The target is the BRCT domain of DNA ligase from the bacterium Chlamydia felis, and the binder is a nanobody of 112 residues. Everything said here about structure and binding was computed; none of it was observed in an experiment. Residues are numbered sequentially along each chain as shown, not by an antibody numbering scheme.

Target sequence: RASASCQGKTFVITGSLEKMTRSEAEASIRNCGGKVGSSVSKSINYLVVGKDPGSKLKKAQELQIPILNESDLLKILYPN

Starting binder sequence: EVQLVESGGGLVQAGGSLRLSCVASGIISSDDILAWYRQPPGNERDWVATIGSRRTVYADSVKGRFTVSRDNAKNTLYLQMNSLEPEDTATYYCWDKYRRIWGQGTLVTVSS

Predicted complex (target, then binder):
């Protein structure tokens, strides 16, 4: 019933979000049992990519970190 | 085309309560993700709360004082605001995340 894809997962957000403020995204991640990280490393689970992402996108691709767009994140945070 | 119209704002004393409504002109489903934001005078819009079909999340500044609910039969989103403080003074907007539609806003002024 609770989203298993969020519990215990670490998300890093890069770029500008269009459907949520950053504070909302971070609060919602924490509400579902996830954590918010500040940098991309092999230890994170997801990079969330908004508009105009910086070097974090390239680093996540190099480390093969799964990438989510904002709509993907919303589905994880607010499941049906 | 869906439009959102907020109402229920006004002048209230600190400690008081108000209930805001946001009425959609079209049909909104339980799967829509709707939110309340507010813009204090001279500041940027701040997130207040978001409601999905099974989860509601609140900003820390309003937890325990504000409650979001929805009545899908009436295409209406509500914000119940209790224990109001002067820093809650703002224009309150509803937001449809998927349609990216803002309402026109309703002003709430909390006097000390």
């Amino acid at each position: 019933r609770a989203s298993a894809s969020c519990q215990g997962k670490t998300f890093v957000i890069t770029g500008s979000l269009e459907k949520m403020t950053r504070s909302e995204a971070e609060a919602s991640i924490r509400n579902c049992g996830g954590k918010v990280g500040s940098s991309v490393s092999k230890s994170i689970n997801y990079l969330v990519v908004g508009k105009d992402p910086g070097s974090k996108l390239k680093k996540a691709q190099e480390l093969q970190i799964p990438i989510l767009n904002e709509s993907d994140l919303l589905k994880i945070l607010y499941p049906n | 085309e869906v439009q959102l119209v907020e109402s229920g704002g006004g002048l209230v004393q600190a400690g008081g309560s108000l209930r805001l409504s946001c009425v959609a002109s079209g049909i909104i489903s339980s799967d829509d993700i709707l939110a309340w934001y507010r813009q204090p005078p001279g500041n940027e819009r701040d997130w207040v709360a978001t409601i999905g079909s099974r989860r509601t999340v609140y900003a820390d500044s309003v937890k325990g004082r504000f409650t979001v609910s929805r009545d899908n039969a009436k295409n209406t989103l509500y914000l119940q605001m209790n224990s109001l403080e002067p820093e809650d003074t703002a224009t309150y907007y509803c937001w449809d995340k998927y349609r990216r539609i803002w309402g026109q806003g309703t002003l709430v002024t909390v006097s000390s």

The site on the target combined several surfaces. One helix offered the acidic E24 together with A27, N31 and C32. A nearby loop supplied E18, K19 and T21. The C-terminal end of the chain contributed L74 and L77 from a helix, then Y78, P79 and N80. It was therefore a mixed surface, with charges on one side and greasy and aromatic groups on the other.

In the starting model, the binder's second CDR lay along N31, C32 and the C-terminal end. T50 hydrogen-bonded to E24 and packed against Y78, V57 packed against N31 and Y78, and S53, R54 and R55 reached the backbone of P79, N80 and L77. From the first CDR, I33 sat against L74 and Y78. The third CDR faced the charged side: K97 paired with E24, R100 paired with E18, and W95 hydrogen-bonded to the backbone of K19. The framework residues Y37 and W47 also touched the helix around E24. The starting binder was the first parent sequence.

## R55Y

Binding affinity following R55Y was predicted to be much lower, so the parent sequence was kept. R55, in the second CDR, had packed against the target's C32 and hydrogen-bonded to the backbone of L77. With tyrosine there, the modelling gave no trustworthy placement of the side chain, so its new contacts could not be described. A likely reason is that tyrosine lacked the positive charge and the several hydrogen-bonding groups of arginine.

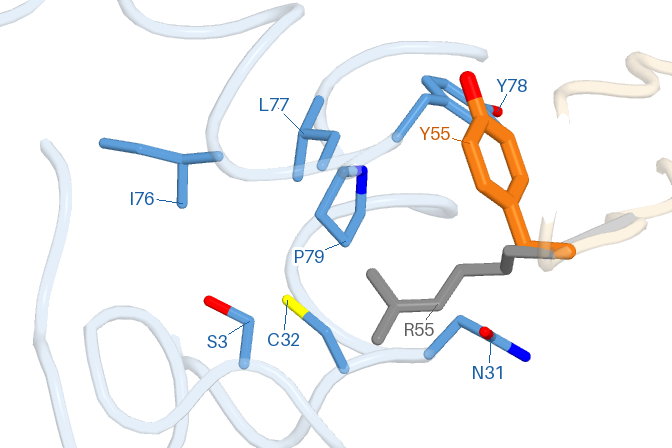
R55Y laid onto the parent's pose, with the old side chain in gray, the new one in orange, and target residues S3, N31, C32, I76, L77, Y78 and P79 in blue. Throughout, dashed lines are the polar contacts of just the one model drawn; only those that persist from model to model count as bonds in the text.

## D31K

The D31K mutant was predicted to be no different from the parent sequence in binding, and the mutation was not carried forward. D31, in the first CDR, made only a marginal contact with the target's N80, and the lysine did the same. The mutation reversed the charge of the side chain, but N80 is uncharged, which may be why the reversal mattered so little here.

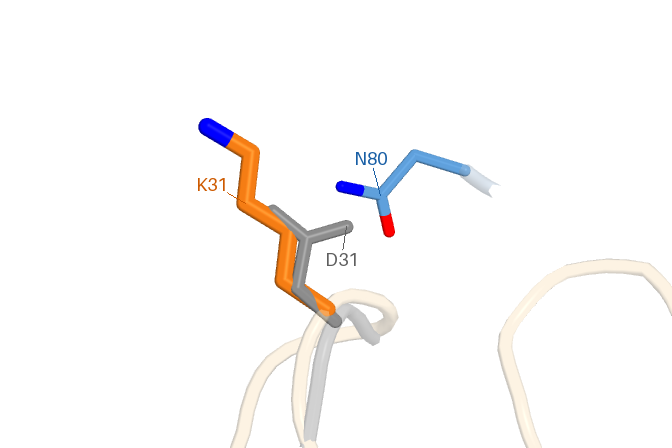
D31K beside target residue N80.

## K97R

Bearing the K97R substitution, the binder was predicted to bind the target less strongly, and the parent sequence stayed in place. K97, in the third CDR, had formed a salt bridge with the target's E24 and a hydrogen bond to the backbone of K19. Arginine carries the same positive charge, yet its position could not be modelled with confidence. Charge alone was evidently not sufficient at this position, and the contacts do not show what else was lost.

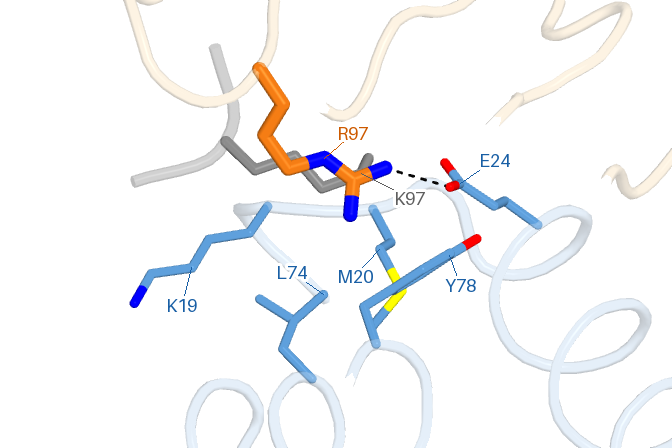
K97R with target residues K19, M20, E24, L74 and Y78.

## T50R

With T50R applied to the binder, binding was predicted to go down sharply, and the mutation was dropped. T50, in the second CDR, had hydrogen-bonded to E24 on the target and packed against Y78. Arginine might have been expected to welcome an acidic neighbor, but no reliable position for it emerged. The probable obstacle was size, since arginine is far larger than the threonine it replaced.

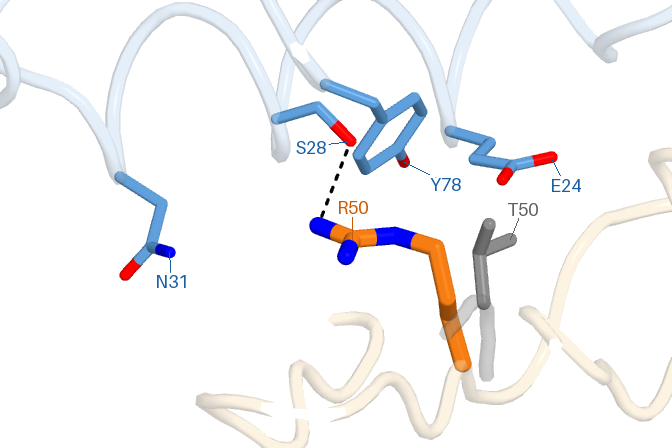
T50R with target residues E24, S28, N31 and Y78.

## T50K

It seemed from the prediction that the T50K mutant would bind the target far less strongly than the parent sequence, which was again retained. The threonine being replaced was the same one, with its hydrogen bond to E24 and its packing on Y78. Lysine, like arginine, had no dependable modelled position. Both replacements were long and positively charged; as E24 is negative, length again looked the likelier problem.

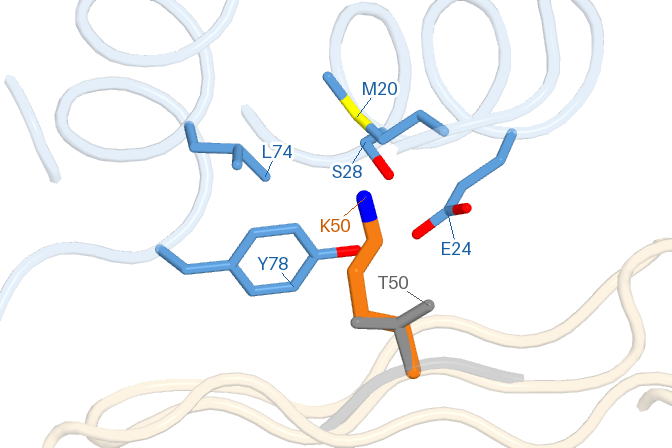
T50K laid onto the parent's pose, with target residues M20, E24, S28, L74 and Y78.

## V57E

Binding affinity following V57E was predicted to be much lower, and the parent sequence did not change. V57, in the second CDR, had packed against the target's N31 and Y78. The position of the glutamate could not be modelled with confidence. A plausible reading is that a full negative charge was poorly served here, because neither of the residues that valine had touched could offer it a positive partner.

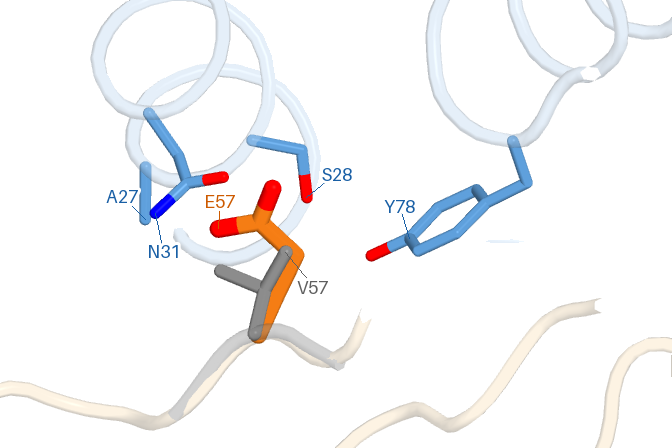
V57E laid onto the parent's pose, with target residues A27, S28, N31 and Y78.

## R54K

The R54K mutant was predicted to be no different from the parent sequence in binding, and it was not adopted. R54, in the second CDR, hydrogen-bonded to the backbone of the target's N80 and packed against that same residue. Lysine kept both interactions. The two side chains share a positive charge and a long, flexible form, which probably explains why one could stand in for the other.

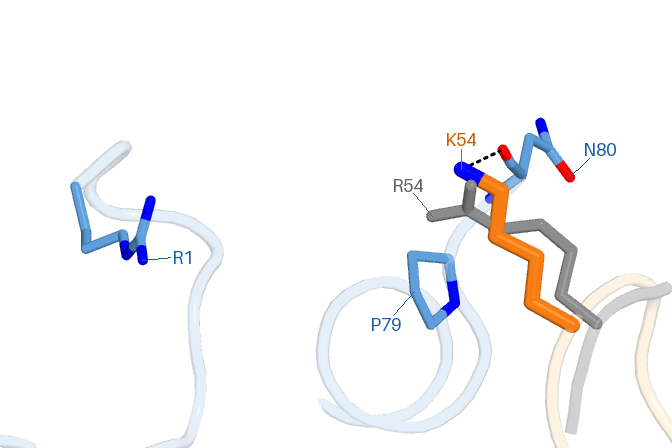
R54K with target residues R1, P79 and N80.

## V57N

Bearing the V57N substitution, the binder was predicted to bind the target more strongly, and this mutant became the new parent sequence. Valine had only packed against N31 and Y78. Asparagine packed against both, added S28, and formed hydrogen bonds with all three. Nearby, the binder's R55 shifted its packing from C32 to L77. The gain probably came from matching a small, uncharged polar side chain to target residues that could hydrogen-bond with it, something valine could not do.

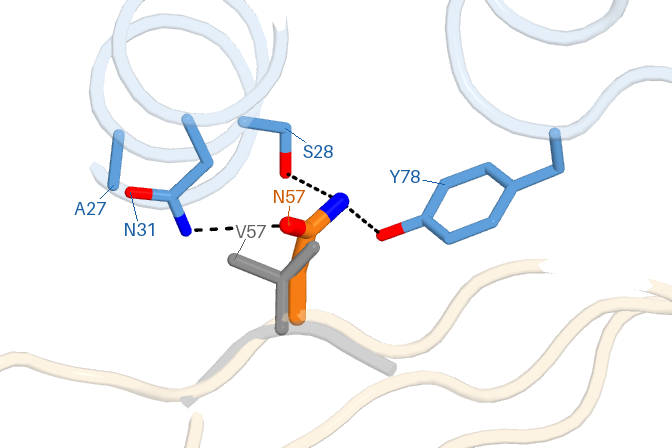
V57N with target residues A27, S28, N31 and Y78.

## R55Y, with N57 in place

With R55Y applied to the new parent, binding was predicted to go down sharply, so arginine was kept. In this background R55 hydrogen-bonded to the backbone of the target's I76 and L77 and packed against L77 and P79. Tyrosine once more had no modelled position that could be trusted. The same mutation had now failed in prediction both with and without N57, which strengthened the inference that arginine's charge and polar groups were hard to replace.

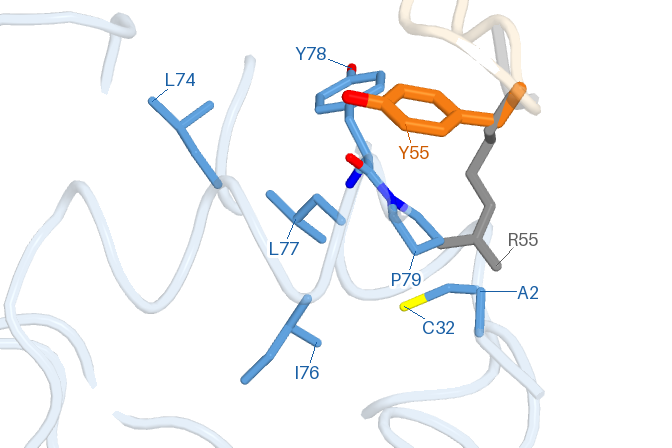
R55Y laid onto the parent's pose, with target residues A2, C32, L74, I76, L77, Y78 and P79.

## G52L

It seemed from the prediction that the G52L mutant would bind the target far less strongly than the parent sequence, which was retained. G52, in the second CDR, made only a slight contact with the target's Y78. Leucine could not be placed with confidence. Glycine has no side chain beyond a hydrogen, so the added bulk may have been more than this close-set part of the interface could take.

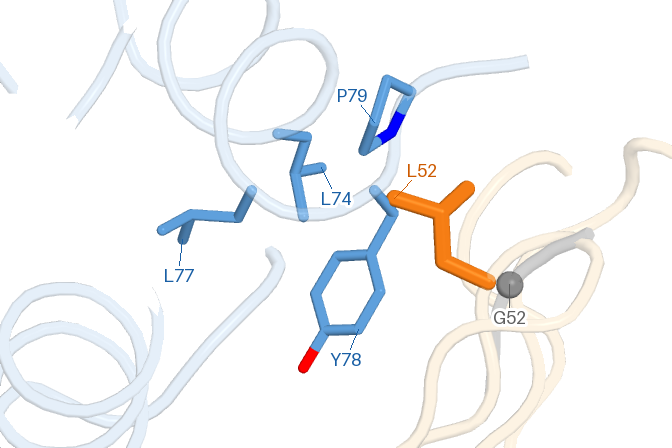
G52L laid onto the parent's pose, with target residues L74, L77, Y78 and P79.

## K97Y

Binding affinity following K97Y was predicted to be higher, and the parent sequence now carried V57N + K97Y. K97 had formed a salt bridge with the target's E24, hydrogen-bonded to the backbone of K19, and packed against M20 and L74. Tyrosine gave up the salt bridge and the backbone hydrogen bond. In exchange it hydrogen-bonded to E24 and packed against K19, M20, E24 and L74. The broad aromatic ring, with its polar hydroxyl, apparently suited this mixture of greasy and charged neighbors better than lysine did.

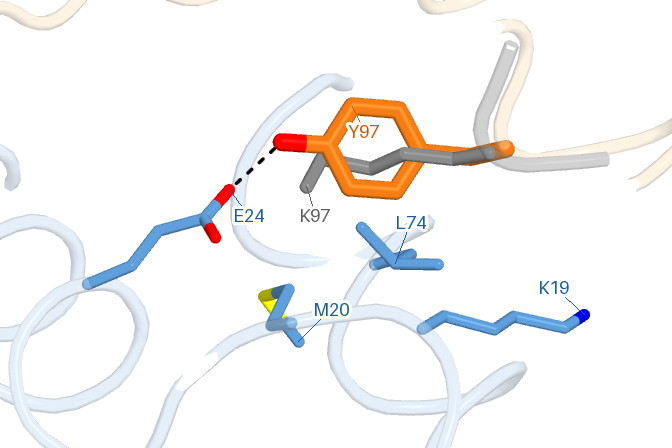
K97Y with target residues K19, M20, E24 and L74.

## I33W

The I33W mutant was predicted to be a much weaker binder than the parent sequence, and isoleucine was kept. I33, in the first CDR, packed against L74 and Y78 on the target. Tryptophan is also hydrophobic, but no confident position was found for it. Its much larger ring system was probably too big for the space isoleucine had filled.

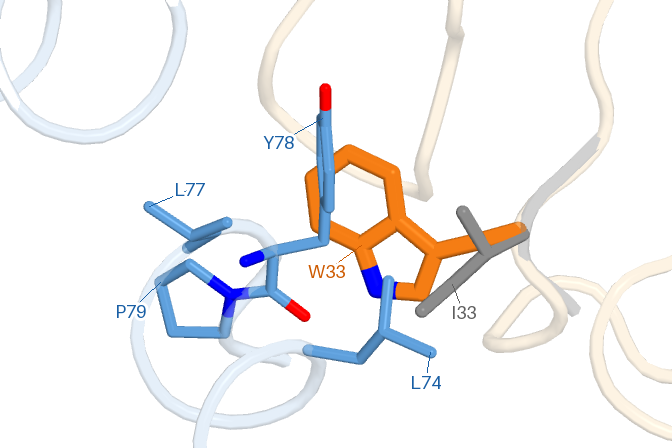
I33W laid onto the parent's pose, with target residues L74, L77, Y78 and P79.

## Y98D

Bearing the Y98D substitution, the binder was predicted to bind the target more strongly, and the parent sequence became V57N + K97Y + Y98D. Y98, in the third CDR, had made no steady contact with the target. Aspartate formed a salt bridge with K19. Elsewhere, N57 lost its packing against S28. The simplest inference is that opposite charges had been brought together where the tyrosine had contributed little.

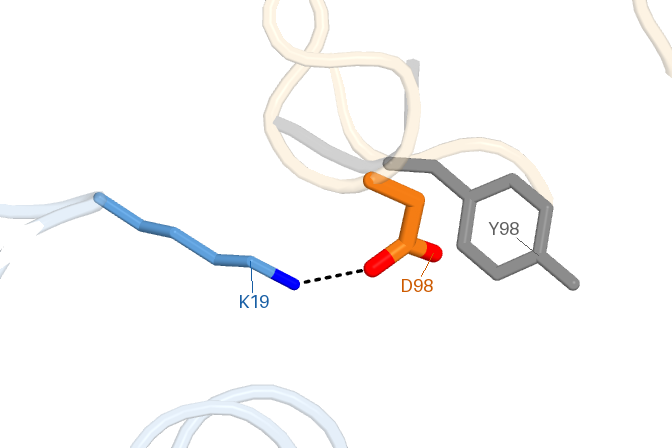
Y98D with target residue K19.

## Y58R

With Y58R applied to the binder, binding was predicted to stay flat, and the parent sequence was unchanged. Y58, in the second CDR, made only a marginal contact with the target's N31, and arginine did no more. With so little contact before or after, the exchange of an aromatic side chain for a charged one probably had little to act on.

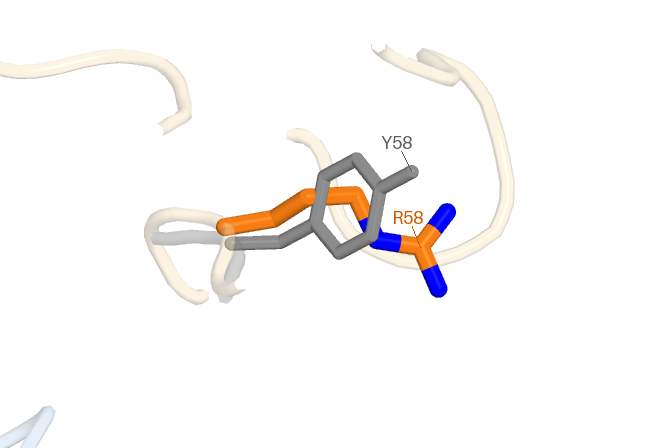
Y58R, where no target residue is close enough to be drawn.

## N57Y

It seemed from the prediction that the N57Y mutant would bind the target far less strongly than the parent sequence, so asparagine stayed. In this parent, N57 hydrogen-bonded to N31 and Y78 and packed against Y78. Tyrosine packed against S28, N31, C32, L77 and Y78 and hydrogen-bonded to the backbone of L77. The binder's R55, however, lost its own hydrogen bond to that backbone and its packing on L77. Tyrosine's bulk may have displaced R55, although the contact changes alone do not account for so large a predicted loss.

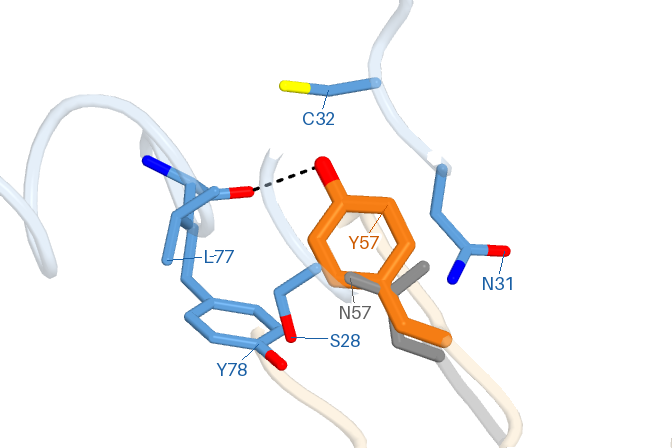
N57Y with target residues S28, N31, C32, L77 and Y78.

## N57V

Binding affinity following N57V was predicted to be lower, and the parent sequence kept its asparagine. This mutation restored the original valine in the newer background. Valine packed against N31 and Y78 but lost the hydrogen bonds that asparagine had made to them. Some contacts appeared elsewhere: W47 packed against A27, T50 hydrogen-bonded to E24, and R55 hydrogen-bonded to N31 while losing its packing on L77. Valine's inability to hydrogen-bond through its side chain remained the likeliest reason for the drop.

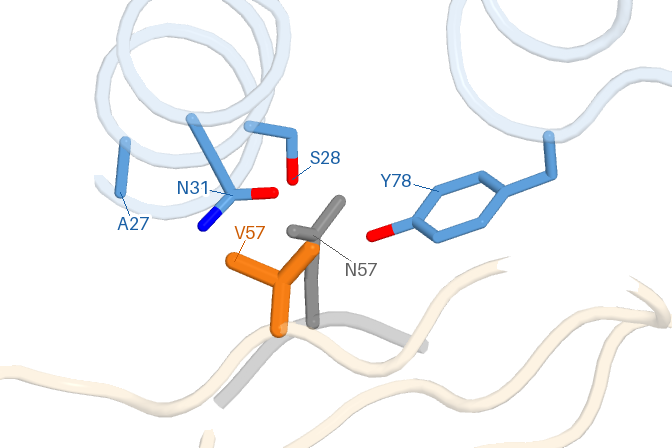
N57V with target residues A27, S28, N31 and Y78.

## Y97N

The Y97N mutant was predicted to be a much weaker binder than the parent sequence, and tyrosine was kept. Y97 had packed against K19, M20, E24 and L74 and hydrogen-bonded to E24. Asparagine retained only the packing on K19. The neighboring D98 also lost its salt bridge with K19, while W47, T50 and N57 gained contacts with A27, E24 and S28 respectively. Asparagine is polar but small and has no aromatic ring, so it probably could not cover the surface that tyrosine had covered.

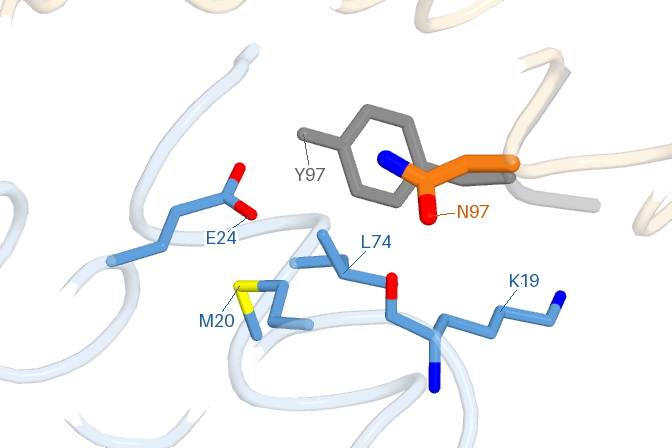
Y97N with target residues K19, M20, E24 and L74.

## I33L

Bearing the I33L substitution, the binder was predicted to bind the target with unchanged strength, and the mutation was not adopted. I33 had packed against L74 and Y78; leucine kept only the contact with Y78. Around it, small gains and losses were scattered across W47, S53, N57 and Y97. Leucine and isoleucine are equally greasy and nearly the same size, which fits the even result.

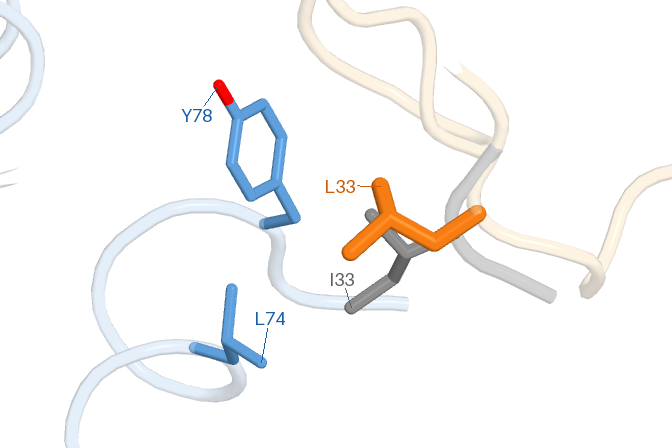
I33L with target residues L74 and Y78.

## The final binder

The best design overall was the last parent sequence, V57N + K97Y + Y98D. It was predicted to bind far more strongly than the starting binder, and its interface was modelled with confidence.

Final binder sequence: EVQLVESGGGLVQAGGSLRLSCVASGIISSDDILAWYRQPPGNERDWVATIGSRRTNYADSVKGRFTVSRDNAKNTLYLQMNSLEPEDTATYYCWDYDRRIWGQGTLVTVSS

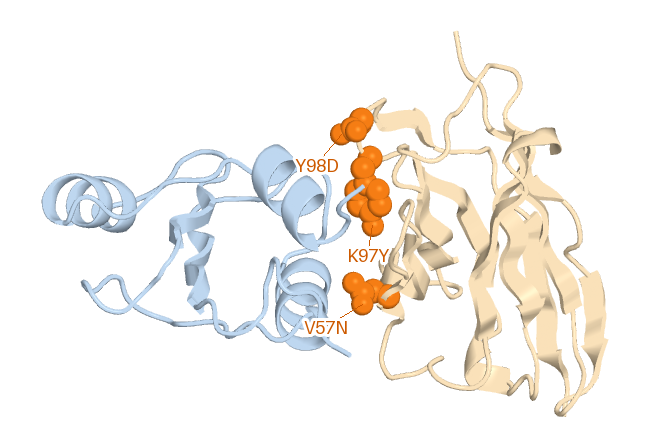
The whole final complex, with the target in pale blue, the binder in pale orange, and the side chains that differ from the starting binder as orange spheres.

## What this target wants from a binder

The predictions favor a binder that treats the site as two linked regions. Beside N31 and Y78 of the target, position 57 should carry a small, uncharged side chain able to hydrogen-bond. Asparagine outperformed valine in two backgrounds, while glutamate and tyrosine both fared badly. Position 55 should keep its arginine, which reached the backbone near L77; tyrosine failed there twice, and nothing else was tried.

Around E24, M20 and L74, position 97 favored tyrosine, which combines an aromatic surface with a polar group. Lysine was serviceable, arginine was worse, and asparagine lost most of the contact. Next to it, an aspartate at position 98 can pair with K19, though only tyrosine was compared with it. R100 was modelled pairing with E18, but it was never varied, so its importance remains untested.

Where the fit is close, restraint is favored. Position 50 should stay small, since both long, basic replacements of threonine were costly, and glycine at position 52 should not give way to leucine. Position 33 wants a medium-sized greasy side chain: isoleucine and leucine were equivalent, but tryptophan was not tolerated. Position 54 accepted either arginine or lysine against N80. Positions 31 and 58, at the margins, tolerated the single changes tried there and offered no predicted gain.